Interviewer: Which surface of the target does the binder cover?

Designer: The target is a resolvase/invertase-type recombinase catalytic domain-containing protein from Verrucomicrobiota, possibly just one domain of it. The binder, a nanobody, covers its N-terminal segment, an acidic stretch of strand and loop, and a largely hydrophobic helix face near the C-terminus. Every structure and binding outcome here comes from computation, not experiment.

Interviewer: The target sequence is: MQAPNVIGYVRCSEAGDVIEQEGNEVDVLANVIVYFQQIAVLIGESFGLEHFHEAQIQGKSLTVVCIPLNNEVVGVILNSRARVNEIVTQMRVILNIS

The starting nanobody, our first incumbent, is: QVQLQESGGGLVQPGGSLRLSCAASGDISSSSRVGWYRQAPGHQRELVAVKRKDGITYYTESVKGRFTISRDNARKMVYLQMNSLKPEDTAVYYCNARNVDFFGDFLNFTDYWGQGTQVTVSS

Here is the predicted structure of the unmutated complex.
């Protein structure tokens, strides 16, 4: 693997305060991740999903993933070639999400 | 490998102040963040304060305005100034340094923890 498929990572409180971040484009994601989570919750409720497990927005060059974590939200920026499901599965282990 | 050692805990009356110190055995200036956690008996360890590499701080709501995290990279020290202490602040306090990096396709955390220092707030 020549370059990492995980480009950026952000972790925010439910109030939107950035607890930690690393990588590229993280300021952009930090500014919007709480809204992304709120929209994902609304969509999930509209379809009766209760608690969404993750939400993804895939573009041409990047995929942005939102993962709820107790009273926090995690955002991840992946390049478009990433194996998203595999990365998210491993991140749940690292983040201690059951 | 970085080793962390906390000091400065003790017994204090409500409304009092304590300053916790954390000495690192190595350079922590490149760590993604440093922080303080606490654990009261019968409770899970909780995050108290973070100072990110870029200097931005985070505090859990119950300590906001009363606690201040700081770091001295030249001396390899992390501090937690605790003012207006309350009985609910009673806990073992742990210093933490975390590096976040990306190995191949995966997110990776490297955490360093101290052994903890007891803070007791009682009348």
């Amino acid at each position: 693997m020549q370059a990492p498929n995980v480009i950026g990572y952000v972790r925010c409180s439910e109030a939107g305060d950035v607890i930690e971040q690393e990588g590229n484009e993280v300021d952009v994601l930090a500014n919007v991740i709480v809204y992304f989570q709120q929209i994902a919750v609304l969509i999930g409720e509209s379809f009766g999903l209760e608690h969404f497990h993750e939400a993804q927005i895939q573009g041409k060059s990047l995929t942005v993933v939102c993962i709820p974590l107790n009273n926090e939200v995690v955002g991840v920026i992946l390049n478009s070639r990433a194996r998203v499901n595999e990365i998210v599965t491993q991140m749940r282990v690292i983040l201690n999400i059951s | 490998q970085v080793q962390l050692q906390e000091s400065g805990g003790g017994l204090v009356q409500p409304g009092g102040s304590l300053r916790l110190s954390c000495a690192a055995s190595g350079d922590i200036s490149s760590s993604s963040r440093v922080g303080w956690y606490r654990q009261a008996p019968g409770h899970q360890r909780e995050l108290v304060a973070v100072k990110r590499k870029d200097g931005i701080t985070y505090y859990t709501e119950s300590v906001k305005g009363r606690f201040t995290i700081s770091r001295d990279n030249a001396r390899k020290m992390v501090y937690l100034q605790m003012n207006s202490l309350k009985p609910e602040d009673t806990a073992v306090y742990y210093c933490n340094a975390r590096n976040v990096d990306f190995f191949g396709d995966f997110l990776n955390f490297t955490d360093y923890w101290g052994q903890g220092t007891q803070v007791t707030v009682s009348s």

Numbering is sequential along each chain. Each mutant is built on the incumbent, the best design so far, and compared with it. What does Arg52Tyr + Gly104Lys do?

Designer: Predicted binding is much weaker. In the incumbent, Arg52 in CDR2 lies against target Val18 and Gln21, while Gly104 in CDR3 makes a backbone hydrogen bond to target Asn5. The mutant has no reliable pose. Lysine may restrict a backbone that needs glycine's flexibility, but either replacement could be responsible.

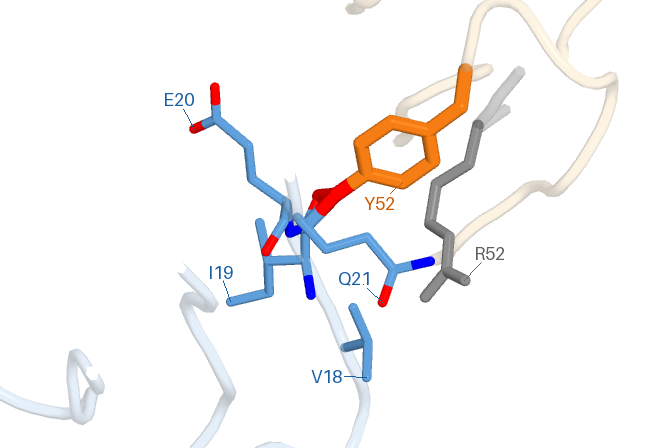
Arg52Tyr near target Val18 and Gln21, with the old side chain gray, the new one orange and target residues blue. Only one of the repeated predictions is pictured each time, with dashes for its possible hydrogen bonds; a bond that most other predictions lack is treated as absent in the text.

Interviewer: How about Asp105Phe + Asn108Trp, both in CDR3?

Designer: The predicted effect is strongly negative. Binder Asp105 hydrogen-bonds to target Asn5 and forms a salt bridge with Arg83, while binder Asn108 only grazes target Ile94. Phenylalanine cannot supply those polar bonds, and tryptophan adds considerable bulk. With the mutant's placement uncertain, neither explanation can be checked.

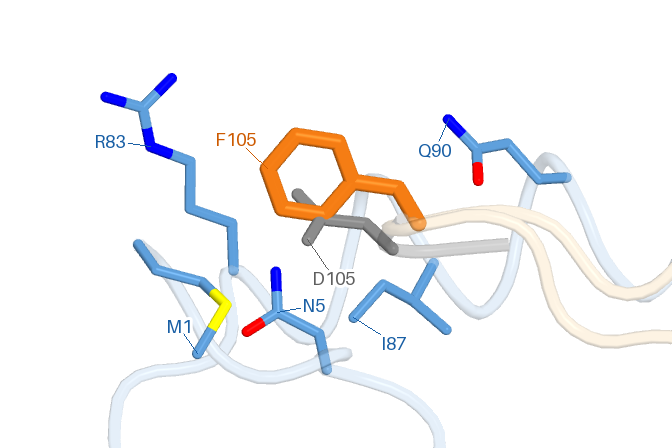
Asp105Phe with target Asn5, Arg83 and Ile87.

Interviewer: And Ser32Asn, in CDR1?

Designer: It weakens predicted binding sharply. Ser32 hydrogen-bonds to target Glu22. Asparagine can also donate hydrogen bonds, yet no dependable complex emerges, so its greater size may be the difficulty.

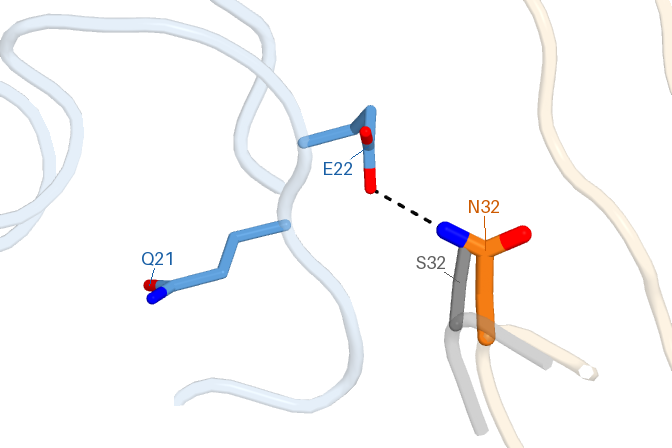
Ser32Asn beside target Gln21 and Glu22.

Interviewer: What happens with Arg33Glu + Asp105Gly?

Designer: Predicted binding is essentially unchanged. At CDR1 position 33, a salt bridge to target Glu20 gives way to contact between like charges. Gly105 loses the bridge to target Arg83 but bonds to Asn5 through its backbone. Elsewhere, binder Ser32 and Gly104 lose hydrogen bonds, while binder Leu47 and Arg52 gain contact with target Ile19. That rearrangement may offset the losses. The incumbent stays.

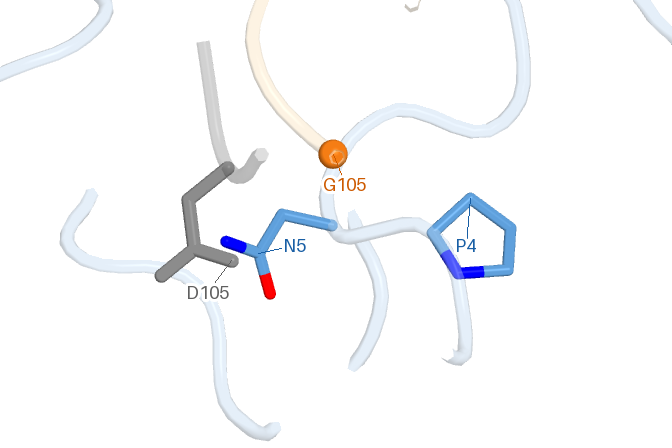
Asp105Gly near target Pro4 and Asn5, with the old binder laid onto the new pose.

Interviewer: What about Val100Glu, in CDR3?

Designer: That has a large negative predicted effect. Val100 rests against target Tyr9 and Glu22. The mutant cannot be placed with confidence, but a carboxylate so near target Glu20 and Glu22 would plausibly be repelled.

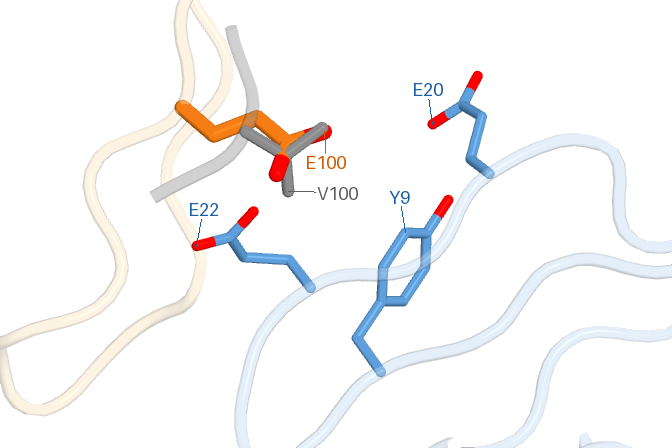
Val100Glu among target Tyr9, Glu20 and Glu22.

Interviewer: How does Arg52Gly + Arg98His compare?

Designer: Predicted binding is weaker. Glycine removes the side chain that meets target Val18 and Gln21. Arg98 in CDR3 forms a salt bridge with target Glu20, despite the nearby positive charge of target Arg11, and the shorter, mostly neutral histidine is unlikely to reproduce it. The pose is uncertain, and the two effects cannot be separated.

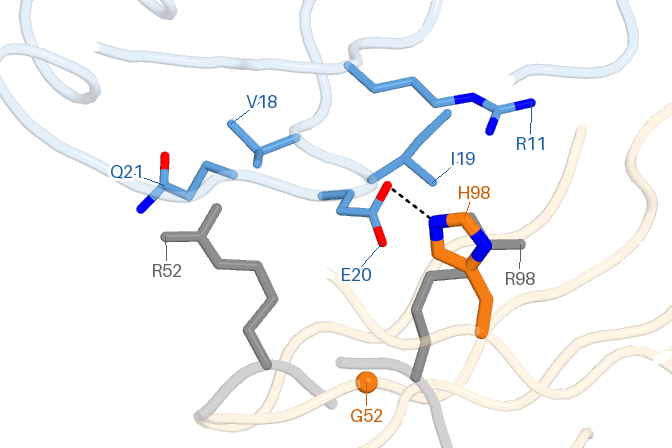
Arg98His and Arg52Gly with target Arg11, Val18, Glu20 and Gln21.

Interviewer: And Ser32Gln + Phe102Trp?

Designer: The mutant is predicted to bind far more weakly. Phe102 in CDR3 nestles among target Pro4, Val6 through Tyr9, Glu22 and Gly23, a site that may be too snug for tryptophan. But glutamine also enlarges binder position 32, where asparagine alone is costly. No trustworthy pose shows which matters.

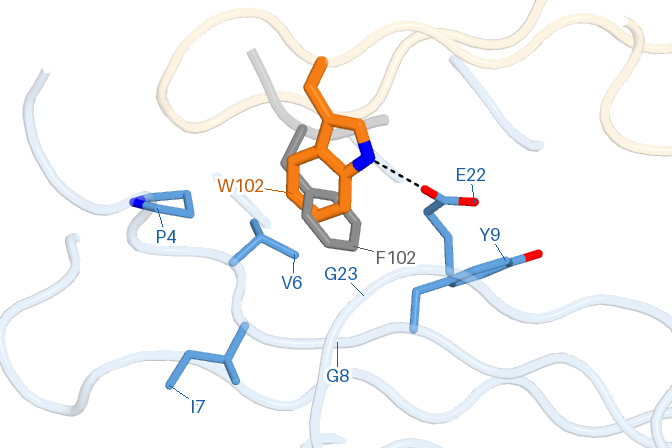
Phe102Trp with target Pro4, Val6 through Tyr9, Glu22 and Gly23.

Interviewer: What comes of Arg33Leu + Val100His?

Designer: The predicted effect is about neutral. Leu33 still touches target Glu20, without the salt bridge. His100 gives up valine's contact with target Tyr9 but hydrogen-bonds to Glu20 and Glu22, suggesting that a donor suits these acids better than another acid does. Binder Leu47 and Val50 gain contact with target Ile19, while binder Ser32 and Arg52 lose their partners. The incumbent is retained.

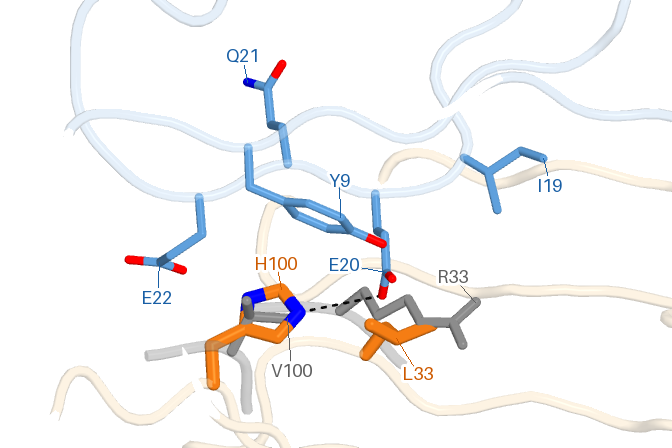
Val100His and Arg33Leu near target Tyr9, Glu20 and Glu22.

Interviewer: What does Tyr58Gln do in CDR2?

Designer: It makes predicted binding weaker. Tyr58 lies across target Ser13, Asp17 and Ile19. Flexible glutamine probably cannot replace that broad aromatic face, although the mutant's pose is too uncertain to confirm this.

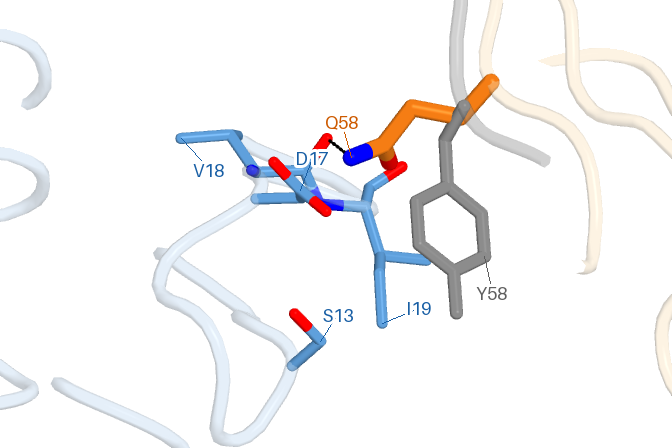
Tyr58Gln with target Ser13, Asp17 and Ile19.

Interviewer: How does Arg98Lys + Phe109Leu fare?

Designer: Its predicted effect is heavily negative, although both replacements are conservative. Lysine keeps the charge facing target Glu20 but has less reach and different bonding geometry. Leucine offers less surface than the CDR3 Phe109 ring, which meets target Tyr9, Ile94 and Leu95. Either difference could count, and no convincing pose results.

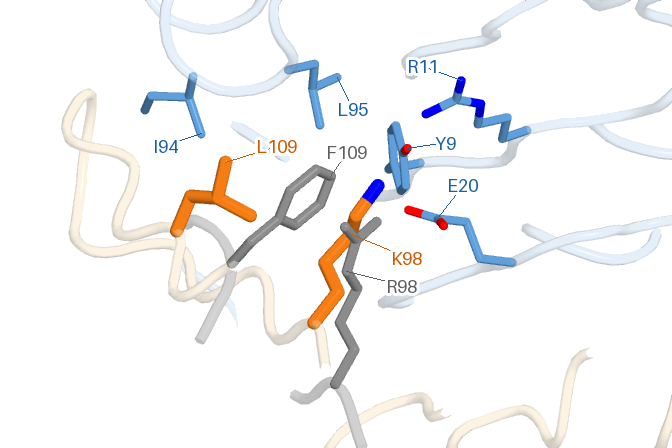
Phe109Leu and Arg98Lys with target Tyr9, Arg11, Glu20, Ile94 and Leu95.

Interviewer: And Tyr58Phe + Phe109Arg?

Designer: Predicted binding becomes much weaker, with no settled pose. Binder position 58 keeps its ring but loses its hydroxyl, while position 109 brings a charge to the hydrophobic patch around target Ile94. That charge seems the likelier problem, though it is not tested alone.

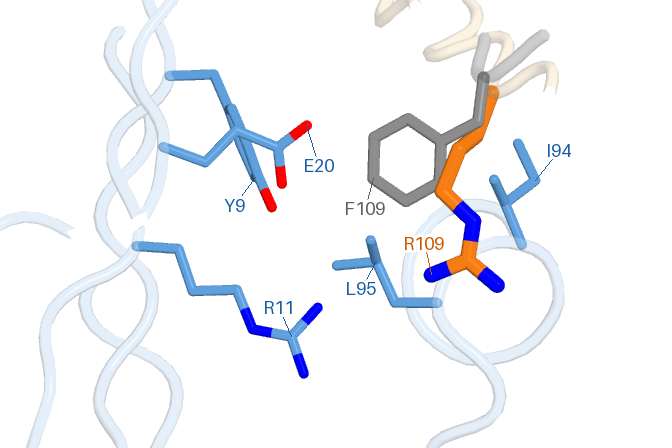
Phe109Arg near target Tyr9, Ile94 and Leu95.

Interviewer: What about Arg52Lys + Tyr58Ser?

Designer: The prediction is for far weaker binding. Lysine shortens the side chain beside target Val18 and Gln21, and serine removes the ring covering target Ile19. The placement is unreliable, but the outcome fits the loss seen with Tyr58Gln, without clearing the lysine.

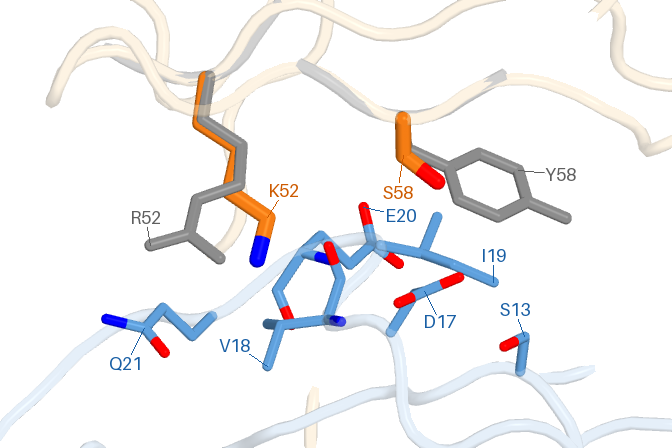
Tyr58Ser and Arg52Lys near target Asp17, Val18, Ile19 and Gln21, with the mutant laid onto the earlier design's pose.

Interviewer: What does Ser32Gly + Phe103Tyr give?

Designer: Stronger predicted binding, so it becomes the incumbent. Gly32 gives up the hydrogen bond to target Glu22, which suggests that smallness matters more there than the bond. In CDR3, Phe103 has no lasting target contact, whereas Tyr103 leans on target Met1. Binder Asp105 adds a hydrogen bond to the backbone of target Arg83, and binder Leu107 reaches target Val6. Neither replacement can take sole credit.

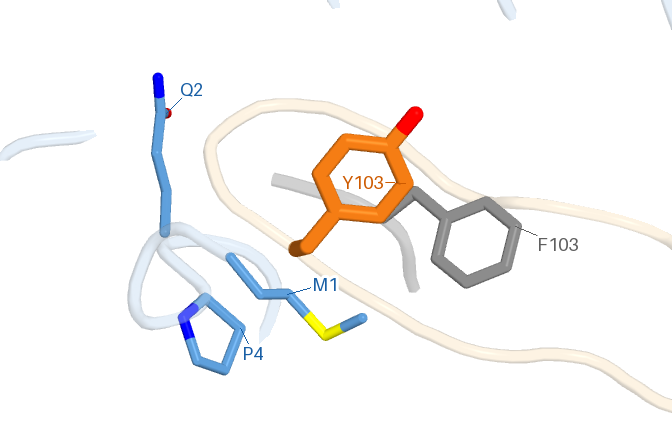
Phe103Tyr with target Met1, Gln2 and Pro4.

Interviewer: On that background, what does Leu107Ile do in CDR3?

Designer: The predicted effect is positive, and the replacement is carried forward. Leucine contacts target Val6, Tyr9 and Met91, with a backbone hydrogen bond to Gln90. Isoleucine keeps all of this and adds target Val76. Branching closer to the backbone apparently fits this hydrophobic hollow between strand and helix better.

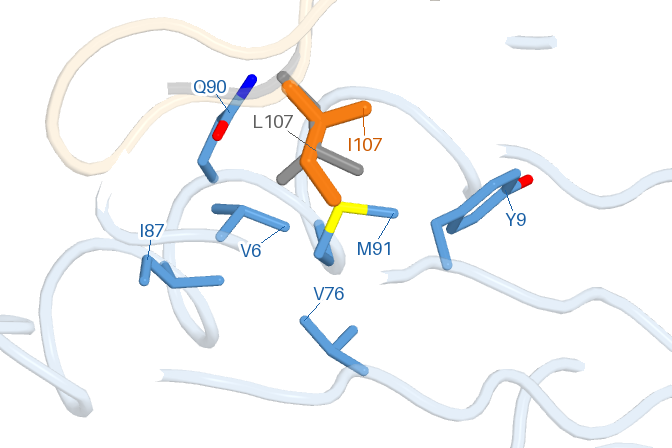
Leu107Ile among target Val6, Tyr9, Val76, Gln90 and Met91.

Interviewer: And Arg52Asp + Phe106Thr?

Designer: Predicted binding is stronger, making this the new incumbent. Arg52 rests on target Gln21, which Asp52 merely brushes. In CDR3, Phe106 lies against target Gln90, while Thr106 only skims Gln90 and Val6. Binder Ile107 also loses target Tyr9, so packing does not explain the gain. However, binder Lys53 now forms a salt bridge with target Glu22. Exchanging the neighbouring arginine for an acid may help position it, though neither replacement is isolated.

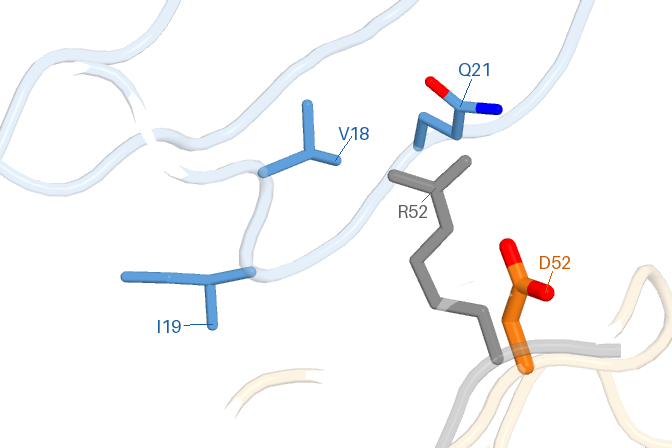
Arg52Asp beside target Val18, Ile19 and Gln21.

Interviewer: What happens with Arg33Tyr?

Designer: The predicted effect is negative. Tyrosine still contacts target Glu20 but loses the salt bridge, and a new contact between binder Tyr58 and target Ser13 apparently does not compensate. Earlier mutants shed this bridge without a net cost, but each had a second replacement and a different background, so its value seems to depend on context.

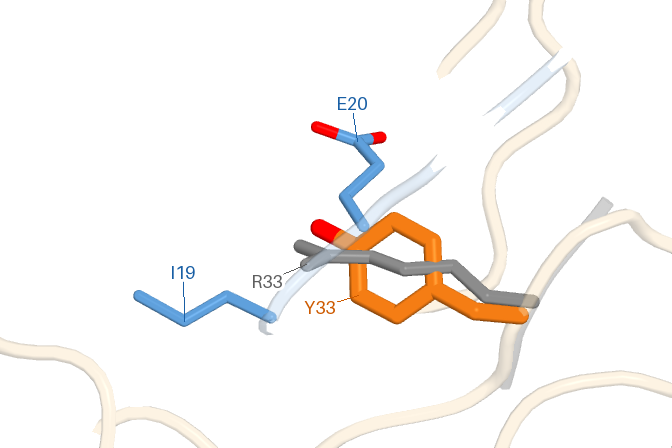
Arg33Tyr next to target Ile19 and Glu20.

Interviewer: How about Asp52Glu + Lys53His?

Designer: This pair is predicted to bind more weakly. The longer Glu52 hydrogen-bonds to the backbone of target Gln21, and binder Ile56 also gains contact with Gln21. His53, however, loses the salt bridge to target Glu22 and finds no stable partner. That loss plausibly outweighs the gains.

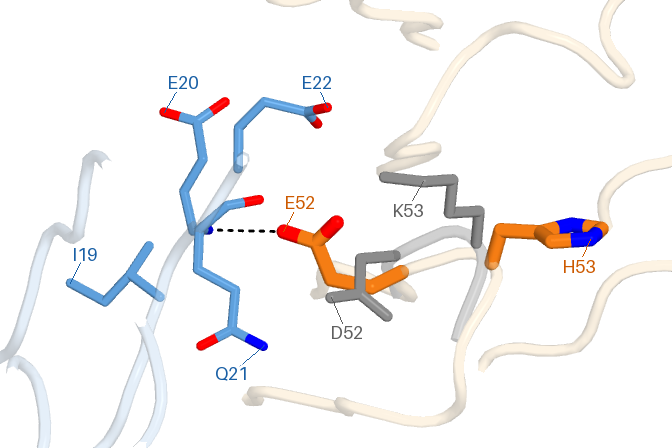
Asp52Glu and Lys53His near target Gln21 and Glu22.

Interviewer: And Thr57Leu + Asp105Phe?

Designer: Predicted binding is weaker. In CDR2, Thr57 grazes target Val18, while Leu57 makes no persistent contact. Phe105 lies against target Asn5, Ser80 and Arg83 but forfeits aspartate's hydrogen bonds and salt bridge, and binder Gly104 loses its backbone bond to target Gln2. Since the earlier Asp105Gly pair is tolerated, bulk may matter alongside the lost bonds, though phenylalanine is never tested alone.

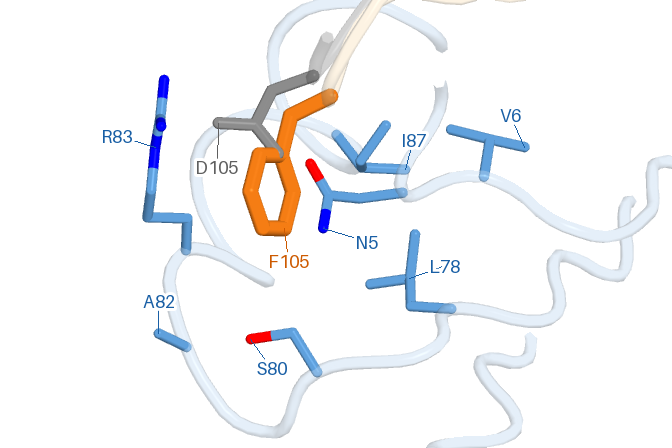
Asp105Phe with target Asn5, Ser80 and Arg83.

Interviewer: Which design comes out best overall?

Designer: The one carrying Ser32Gly + Arg52Asp + Phe103Tyr + Phe106Thr + Leu107Ile. Its predicted binding is much stronger than the starting nanobody's, and its interface is modelled with confidence.

Its sequence is: QVQLQESGGGLVQPGGSLRLSCAASGDISSSGRVGWYRQAPGHQRELVAVKDKDGITYYTESVKGRFTISRDNARKMVYLQMNSLKPEDTAVYYCNARNVDFYGDTINFTDYWGQGTQVTVSS

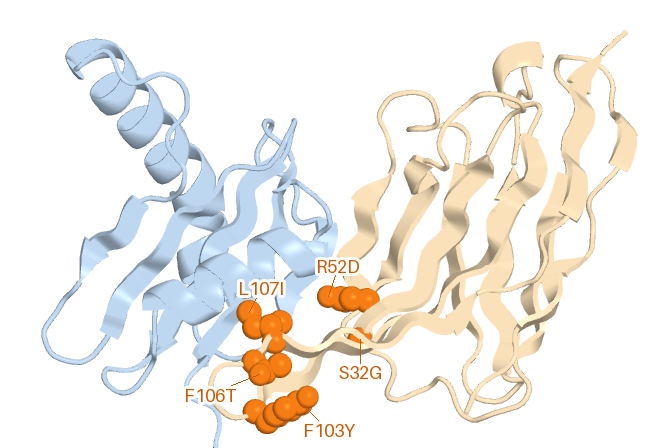
The whole final complex, with the target pale blue, the binder pale orange and side chains that differ from the start as orange spheres.

Interviewer: So what does this target want from a binder?

Designer: The predictions favor positive charges facing its acidic stretch: binder Arg33 and Arg98 at target Glu20, and binder Lys53 at target Glu22. Beside them, binder Tyr58 supplies an aromatic face over target Asp17 and Ile19.

CDR3 carries the hydrophobic core. On the binder, the predictions favor Phe102 against the strand around target Gly8 and Tyr9, branched Ile107 against target Val6, Val76 and Met91, and Phe109 against target Tyr9, Met91 and Ile94. At the rim, binder Gly104 bonds to the target's N-terminal backbone, and binder Asp105 makes polar links to target Asn5 and Arg83. Binder Gly32 with Tyr103, and Asp52 with Thr106, are supported only as pairs.

On single-replacement evidence, the predictions argue against enlarging binder position 32 to asparagine, putting an acid at 100, or having glutamine at 58 or tyrosine at 33. Paired replacements also caution against bulk at 102, 104 and 105, and against giving up Arg98, Lys53 or the ring at 109.